The target is a carboxypeptidase regulatory-like domain-containing protein from Planctomycetaceae.

Target sequence: MRQTLYLILTALAVGCGSDRVPTYPVSGRVVFANGNPVRHGTVELMSVEHNTAATGKIDHDGGFVLGTYTPNDGATPGAHDAIVVQMVIDDGSFEHTVDHGDKVPTKHAAYETSGLTVAVEHDQENVITITIDAQMPHGR

Starting nanobody, numbered sequentially along the chain: QLQLVESGGGLVQAGGSLRLSCTASGSTYNMGWFRQGPGKEREFVAVINGDGSSTYYVDSVKGRFTISRDNAKNTLYLQMNSLKSEDTAVYYCAASLFDNYVFRYWGKGTRVTVSS

Modelled complex:
Amino acid sequence: MRQTLYLILTALAVGCGSDRVPTYPVSGRVVFANGNPVRHGTVELMSVEHNTAATGKIDHDGGFVLGTYTPNDGATPGAHDAIVVQMVIDDGSFEHTVDHGDKVPTKHAAYETSGLTVAVEHDQENVITITIDAQMPHGR
Amino acid sequence: QLQLVESGGGLVQAGGSLRLSCTASGSTYNMGWFRQGPGKEREFVAVINGDGSSTYYVDSVKGRFTISRDNAKNTLYLQMNSLKSEDTAVYYCAASLFDNYVFRYWGKGTRVTVSS
Repeated sequence: MRQTLYLILTALAVGCGSDRVPTYPVSGRVVFANGNPVRHGTVELMSVEHNTAATGKIDHDGGFVLGTYTPNDGATPGAHDAIVVQMVIDDGSFEHTVDHGDKVPTKHAAYETSGLTVAVEHDQENVITITIDAQMPHGR
Repeated sequence: QLQLVESGGGLVQAGGSLRLSCTASGSTYNMGWFRQGPGKEREFVAVINGDGSSTYYVDSVKGRFTISRDNAKNTLYLQMNSLKSEDTAVYYCAASLFDNYVFRYWGKGTRVTVSS
């Protein structure tokens, strides 16, 4: 069982270069401090140590699953700076009338201003919550 | 009423470069490029904040595309290098009026076709 995990990670590392840092599963939710979900956008992590990025789309309930080298393969271990990028298409079409919820402040869309951090533990599934301290009203 | 007009689309060979422009009829806050490929939903490509100090890109274009803006001319740019067939799409300019990434104003798009 443990050998299977190492074989998979080793194969991914060999596939694009011998130096690939292994990844471990990361999923979770993005919420505002009041408990309401962030209902649209993308989570991105940038590893402090490994210079790798992991990304995942945020579903309507605030859930996300991260990938680094392939979809859903997780993130490299250790500390990560995090951003939450929320791009809302508001073009008046009925397909874009879905409740987008409250807005994530734009400070969280850049690593220099975001202030969000995530720790990824090796050899386990990581289920995390990213909490946004402030929110903007709709249309603001 | 704010209007956005894209230009610079066309037919280009894979590996080539293209520069898109978008002129706004008035002041904006944040601006961005979105694209819609055949049979696909409109997806974000790149965004830039109001003073141009912060940018964000979809992973598939990082290192190849550069968003920039010239606020004196109310113009947004997208420099597209190392183009691939999957970059074929209608590219839309978008803008917000507030300090958020809610894009309420849209151009009609400019078509980019990347041939192999």

All structures and binding effects described here are computed predictions, and none has been measured.

## Trial 1: Tyr56 and Val102

Changing binder tyrosine 56 to threonine and valine 102 to leucine is predicted to diminish binding. In the starting design, Tyr56, beside CDR2, hydrogen-bonds to target Glu44 and rests against Ile83 and Val85, while Val102 in CDR3 meets target Val88 and Lys103. The variant cannot be placed reliably on the target. Threonine may be too short to replace the ring, but the two effects cannot be separated.

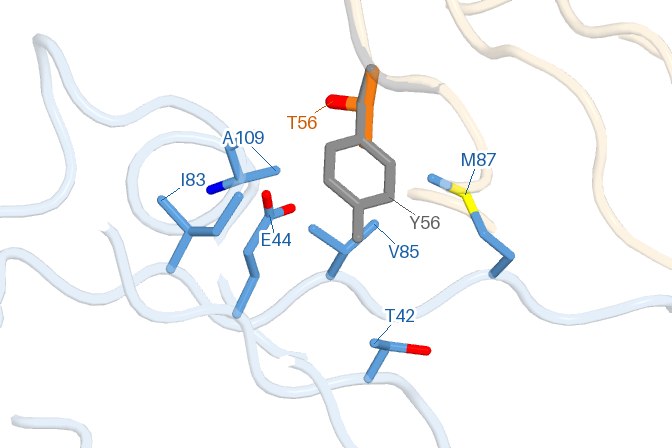
Tyrosine 56 to threonine, overlaid on the earlier pose, with the old side chain gray, the new one orange and target residues, including Glu44, Ile83 and Val85, blue. The close-ups each come from a single predicted structure, whose polar contacts are dashed; some don't hold up in repeat predictions, and the text doesn't count them.

## Trial 2: Arg104

Predicted binding is reduced by changing binder arginine 104 to tyrosine. This CDR3 arginine lies against target Asp90, and the variant has no dependable bound structure. A bulky, neutral ring probably suits the carboxylate poorly.

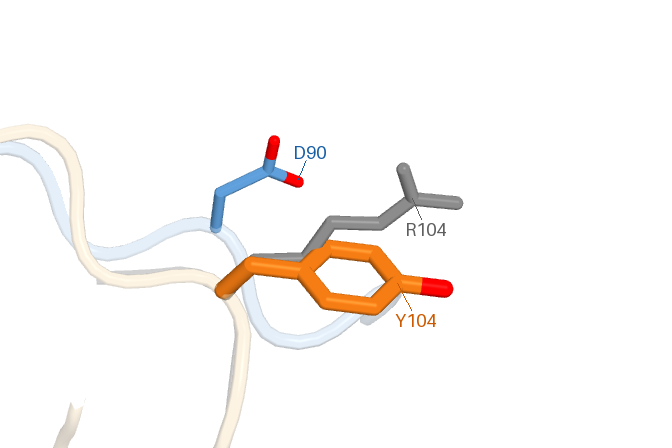
Arginine 104 to tyrosine, overlaid on the earlier pose beside target Asp90.

## Trial 3: Phe98 and Asp99

Together, the binder replacements phenylalanine 98 to tyrosine and aspartate 99 to glycine are expected to reduce affinity. In the original CDR3, Phe98 contacts target Arg140 and Asp99 hydrogen-bonds to target Thr106. The new contacts are uncertain. Glycine removes a hydrogen-bonding side chain and may loosen the loop, although either replacement could be responsible.

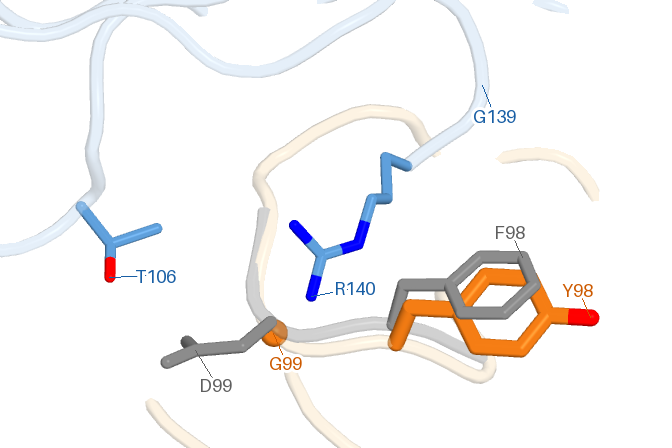
Phenylalanine 98 to tyrosine and aspartate 99 to glycine, overlaid on the earlier pose near target Thr106 and Arg140.

## Trial 4: Phe98

Changing binder phenylalanine 98 to aspartate is predicted to boost binding. The contact with target Arg140 disappears and Asp98 finds no steady partner, so the contacts do not explain the gain. Asp98 is carried forward in the best design so far.

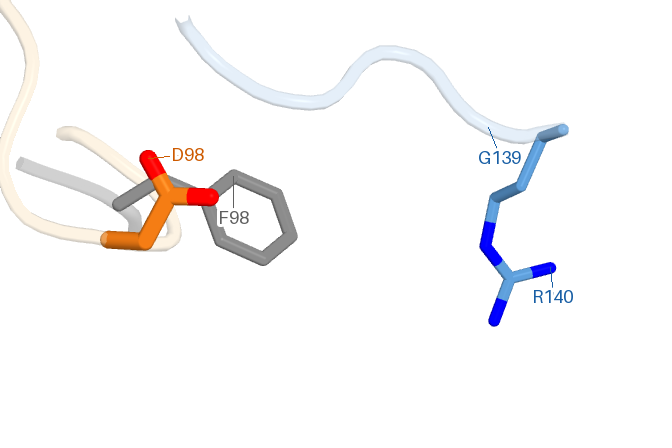
Phenylalanine 98 to aspartate, with target Gly139 and Arg140.

## Trial 5: Met31 and Arg104

With binder methionine 31 changed to alanine and arginine 104 to threonine, predicted binding is reduced. In the best design so far, Arg104 forms a salt bridge with target Asp90, whereas Met31, at the end of CDR1, has no stable target contact. The variant's placement is unreliable. Loss of the charge pair or poorer packing within the nanobody could contribute.

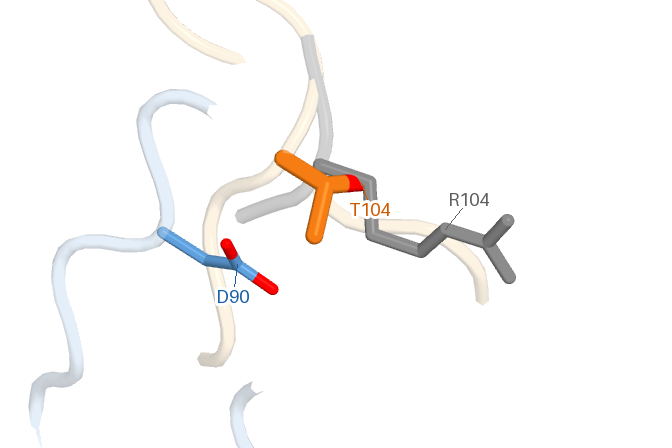
Arginine 104 to threonine, beside target Asp90.

## Trial 6: Arg104

Changing binder arginine 104 to asparagine leaves predicted binding essentially unchanged. A hydrogen bond to target Asp90 replaces the salt bridge and packing, suggesting that a neutral amide can serve about as well as a positive charge. Arg104 stays.

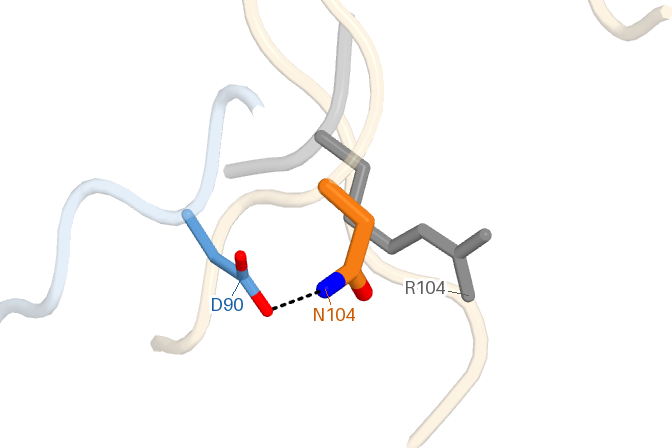
Arginine 104 to asparagine, beside target Asp90.

## Trial 7: Phe103

The binder replacement phenylalanine 103 to tyrosine is expected to reduce affinity greatly. The main chain of this CDR3 residue hydrogen-bonds to that of target Val88 and Asp90, as in paired β-strands. With tyrosine, no convincing complex emerges. The backbone contacts do not explain this, though the added hydroxyl might disturb the loop shape that supports them.

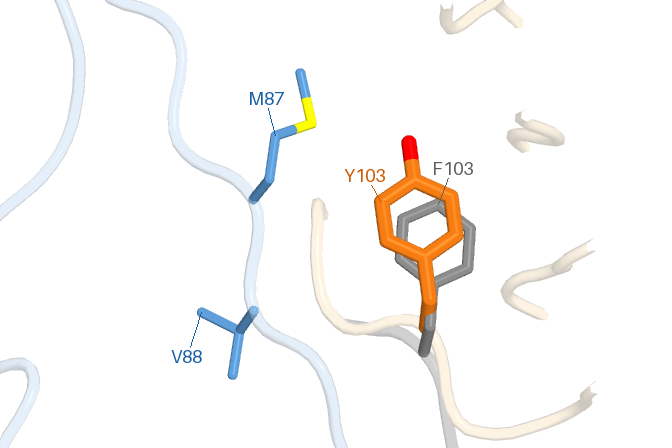
Phenylalanine 103 to tyrosine, with target Met87 and Val88.

## Trial 8: Tyr56

Changing binder tyrosine 56 to phenylalanine is predicted to diminish binding. The ring still lies against target Ile83 and Val85 and also reaches Met87, but the hydrogen bond to Glu44 is gone. Because only the hydroxyl is removed, that bond appears to matter even when hydrophobic packing survives.

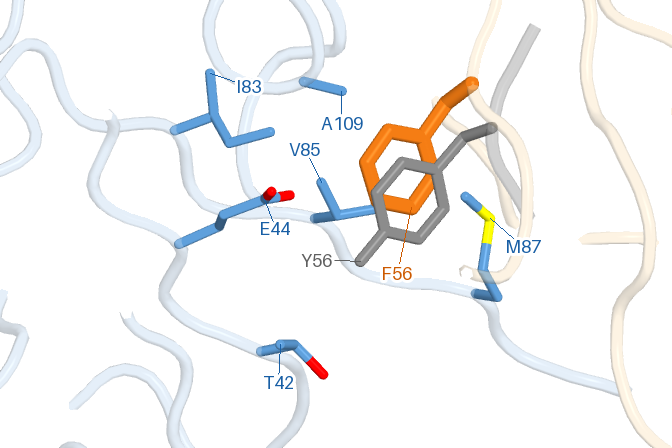
Tyrosine 56 to phenylalanine, with target Glu44, Ile83, Val85 and Met87.

## Trial 9: Arg104

Predicted binding is about the same after changing binder arginine 104 to serine. Serine touches target Asp90 and hydrogen-bonds to it, apparently compensating for the lost salt bridge. The replacement is not kept.

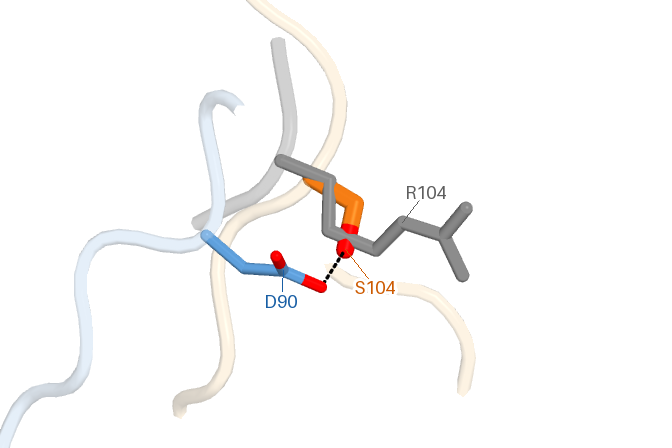
Arginine 104 to serine, beside target Asp90.

## Trial 10: Tyr56

Changing binder tyrosine 56 to leucine is expected to reduce affinity. No trustworthy bound arrangement is found. Leucine is hydrophobic, but it cannot hydrogen-bond to target Glu44 and may cover Ile83 and Val85 less well than a flat ring.

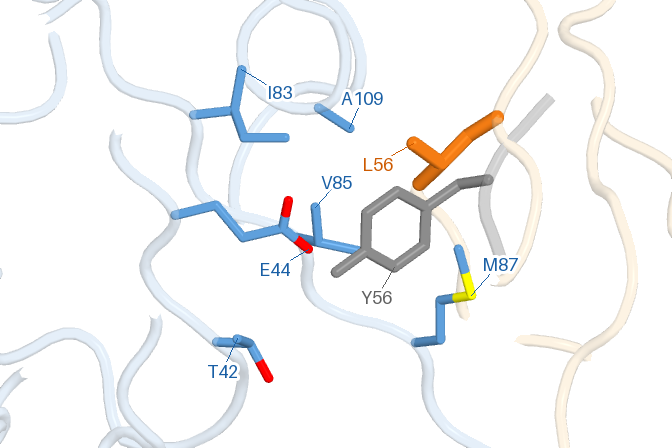
Tyrosine 56 to leucine, with target Glu44, Ile83 and Val85.

## Trial 11: Tyr56 and Tyr101

When binder tyrosine 56 is changed to tryptophan and tyrosine 101 to valine, predicted binding is sharply reduced. Tyr101 in CDR3 sits against target Met87, Thr106 and Ala109 and pairs its backbone with Val88. The variant's contacts are unresolved. Valine probably fills that space poorly, and tryptophan lacks the hydroxyl that meets target Glu44, but neither effect is isolated.

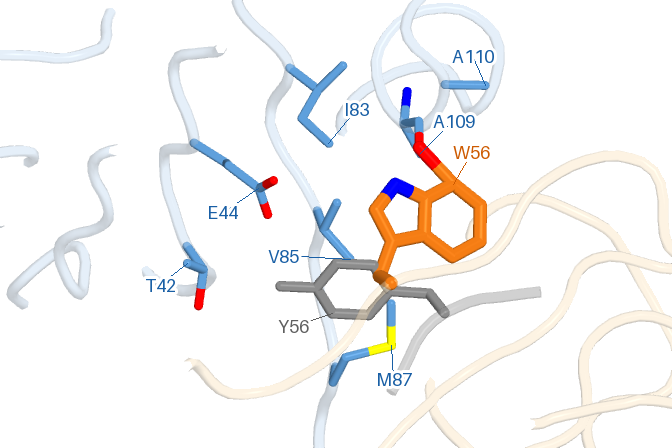
Tyrosine 56 to tryptophan, with target Glu44, Ile83, Val85 and Met87.

## Trial 12: Ser96 and Asn100

Changing binder serine 96 to threonine and asparagine 100 to serine is expected to enhance affinity. Position 96, at the base of CDR3, has no steady target contact before or after. Asn100 only grazes target Thr106, whereas Ser100 lies against target Lys103, which also gains a salt bridge with binder Asp98. The loop may settle better around this lysine, although neither replacement can be credited alone. Both are carried forward.

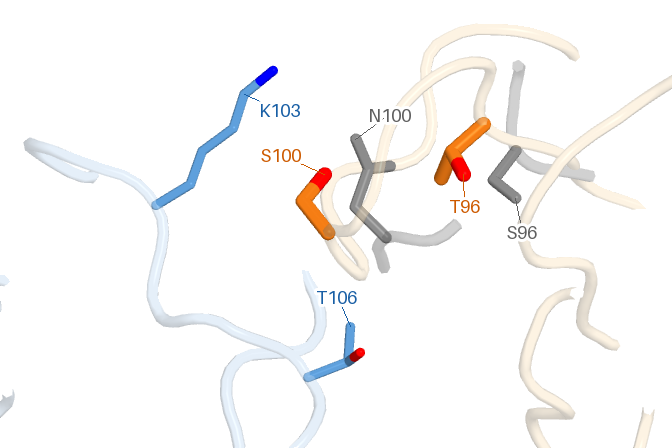
Asparagine 100 to serine and serine 96 to threonine, with target Lys103 and Thr106.

## Trial 13: Val47

The binder replacement valine 47 to isoleucine is predicted to diminish binding. Either side chain at this framework position contacts target Met87, so the contacts offer no clear explanation. The extra carbon may crowd an already snug fit.

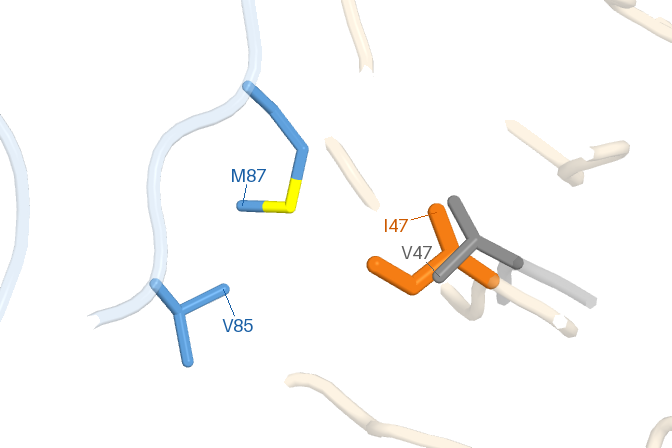
Valine 47 to isoleucine, with target Val85 and Met87.

## Trial 14: Asn30

Changing binder asparagine 30 to valine is expected to reduce affinity greatly. Asn30 in CDR1 merely brushes target Thr106, and valine makes no persistent contact. So small a difference does not account for the loss. A branched, nonpolar side chain might instead disturb the neighbouring loops.

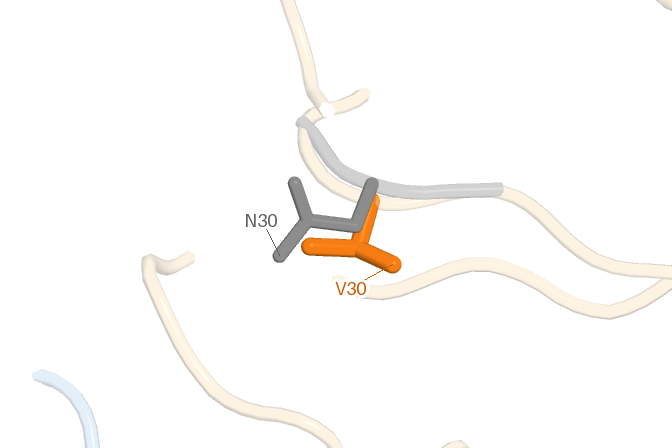
Asparagine 30 to valine, with the earlier binder overlaid on the new pose and no target residue near enough to draw.

## Trial 15: Arg104

On the current background, changing binder arginine 104 to asparagine is predicted to boost binding. Arg104 still forms its salt bridge with target Asp90, but now also lies near the positive charge of target Lys103. Asparagine hydrogen-bonds to Asp90 without that repulsion, which may explain why a replacement that was neutral in trial 6 helps here. Asn104 joins the best design so far.

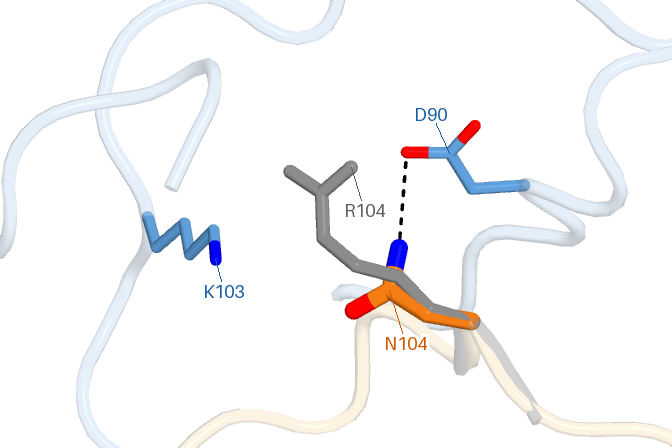
Arginine 104 to asparagine, with target Asp90 and Lys103.

## Trial 16: Asn30

With binder asparagine 30 changed to serine, predicted binding is improved. Serine, like asparagine, only skims target Thr106. Elsewhere, binder Asn49, Asp98 and Asp99 gain packing against target Thr106, Lys103 and Pro105, respectively, while binder Asn104 loses its hydrogen bond to target Asp90. A small polar residue may let the loops close on the target in a way valine does not. Ser30 is kept.

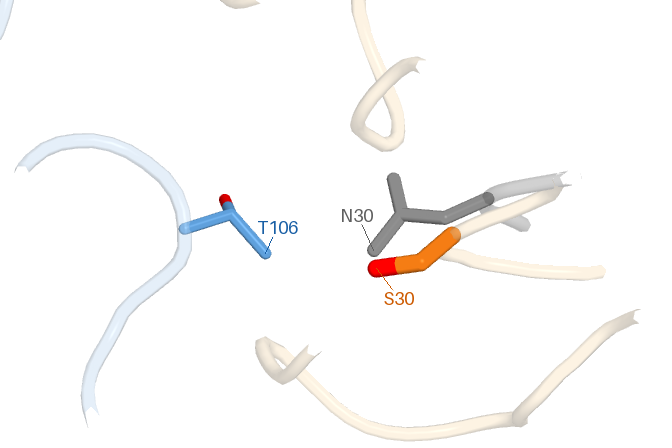
Asparagine 30 to serine, near target Thr106.

## Trial 17: Tyr29

Changing binder tyrosine 29 to serine has little effect on predicted binding. This CDR1 position gives up a glancing contact with target Thr106. Binder Asp99 rearranges its hydrogen bonding to Thr106 and trades packing against target Pro105 for Thr106 and Met136, while binder Asp98 loses its packing against target Lys103. These shifts seem to balance, and Tyr29 stays.

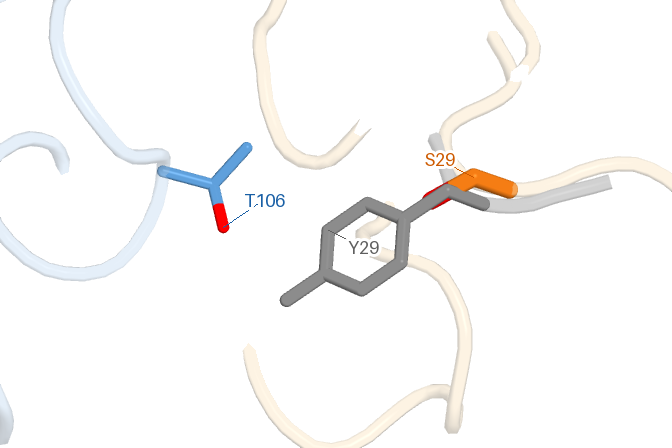
Tyrosine 29 to serine, near target Thr106.

## Trial 18: Ser54

The binder replacement serine 54 to glutamate is expected to reduce affinity. Ser54 in CDR2 hydrogen-bonds to the backbone of target Thr106, whereas glutamate lies against target Ala110 and Thr113. Packing against Thr106 also passes from binder Asn49 to Asp99. The new contacts apparently fail to make up for the short hydroxyl side chain's hydrogen bond, and Ser54 is retained.

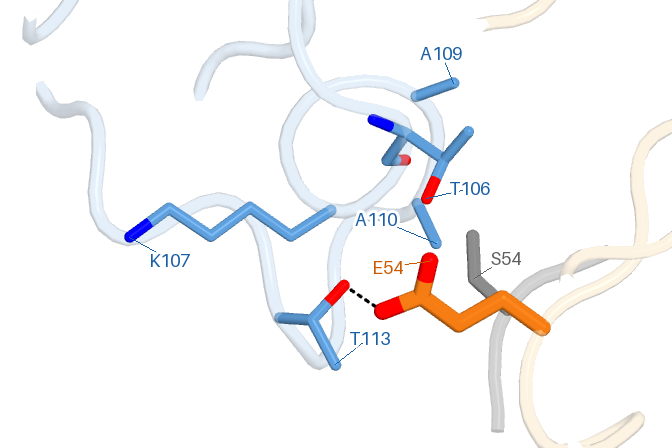
Serine 54 to glutamate, with target Thr106, Ala110 and Thr113.

## The final design and what the target favors

The overall best is the design from trial 16, which is predicted to bind far better than the starting nanobody and has a confidently modelled interface. It carries asparagine 30 to serine, serine 96 to threonine, phenylalanine 98 to aspartate, asparagine 100 to serine and arginine 104 to asparagine.

Final sequence: QLQLVESGGGLVQAGGSLRLSCTASGSTYSMGWFRQGPGKEREFVAVINGDGSSTYYVDSVKGRFTISRDNAKNTLYLQMNSLKSEDTAVYYCAATLDDSYVFNYWGKGTRVTVSS

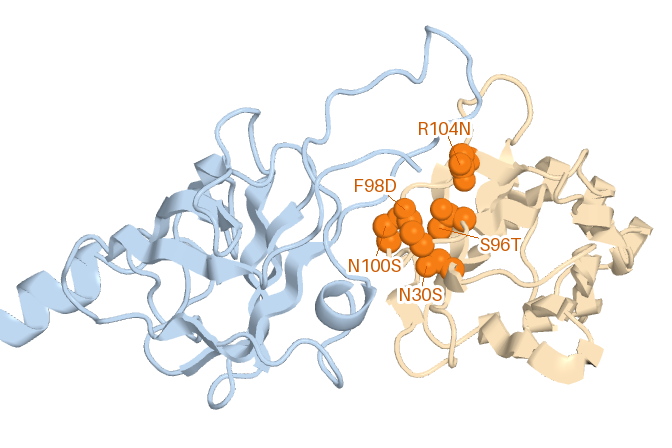
The final complex, with the target pale blue, the binder pale orange and side chains that differ from the start shown as orange spheres.

The predictions favor a binder whose CDR3 pairs its backbone with target Val88 and Asp90 through Tyr101 and Phe103. Hydrophobic side chains surround this pairing: binder Phe44, Val47 and Tyr101 cover target Met87, binder Phe34 and Trp106 cover target Ile89, and binder Val102 meets target Val88. Binder Arg42 adds a salt bridge to target Asp91. At binder position 56, tyrosine is preferred, offering a ring for target Ile83 and Val85 and a hydroxyl for Glu44.

Around target Lys103 and Thr106, the predictions favor compact polar or acidic binder residues: Ser30, Asn49, Ser54, Asp98, Asp99 and Ser100, the last tested only alongside Thr96. Beside target Asp90, a neutral amide is preferred at binder position 104 once target Lys103 is close. In the binder, the predictions argue against removing the hydroxyl at 56, adding one at 103, enlarging Val47, or placing valine at 30, glutamate at 54 or tyrosine at 104.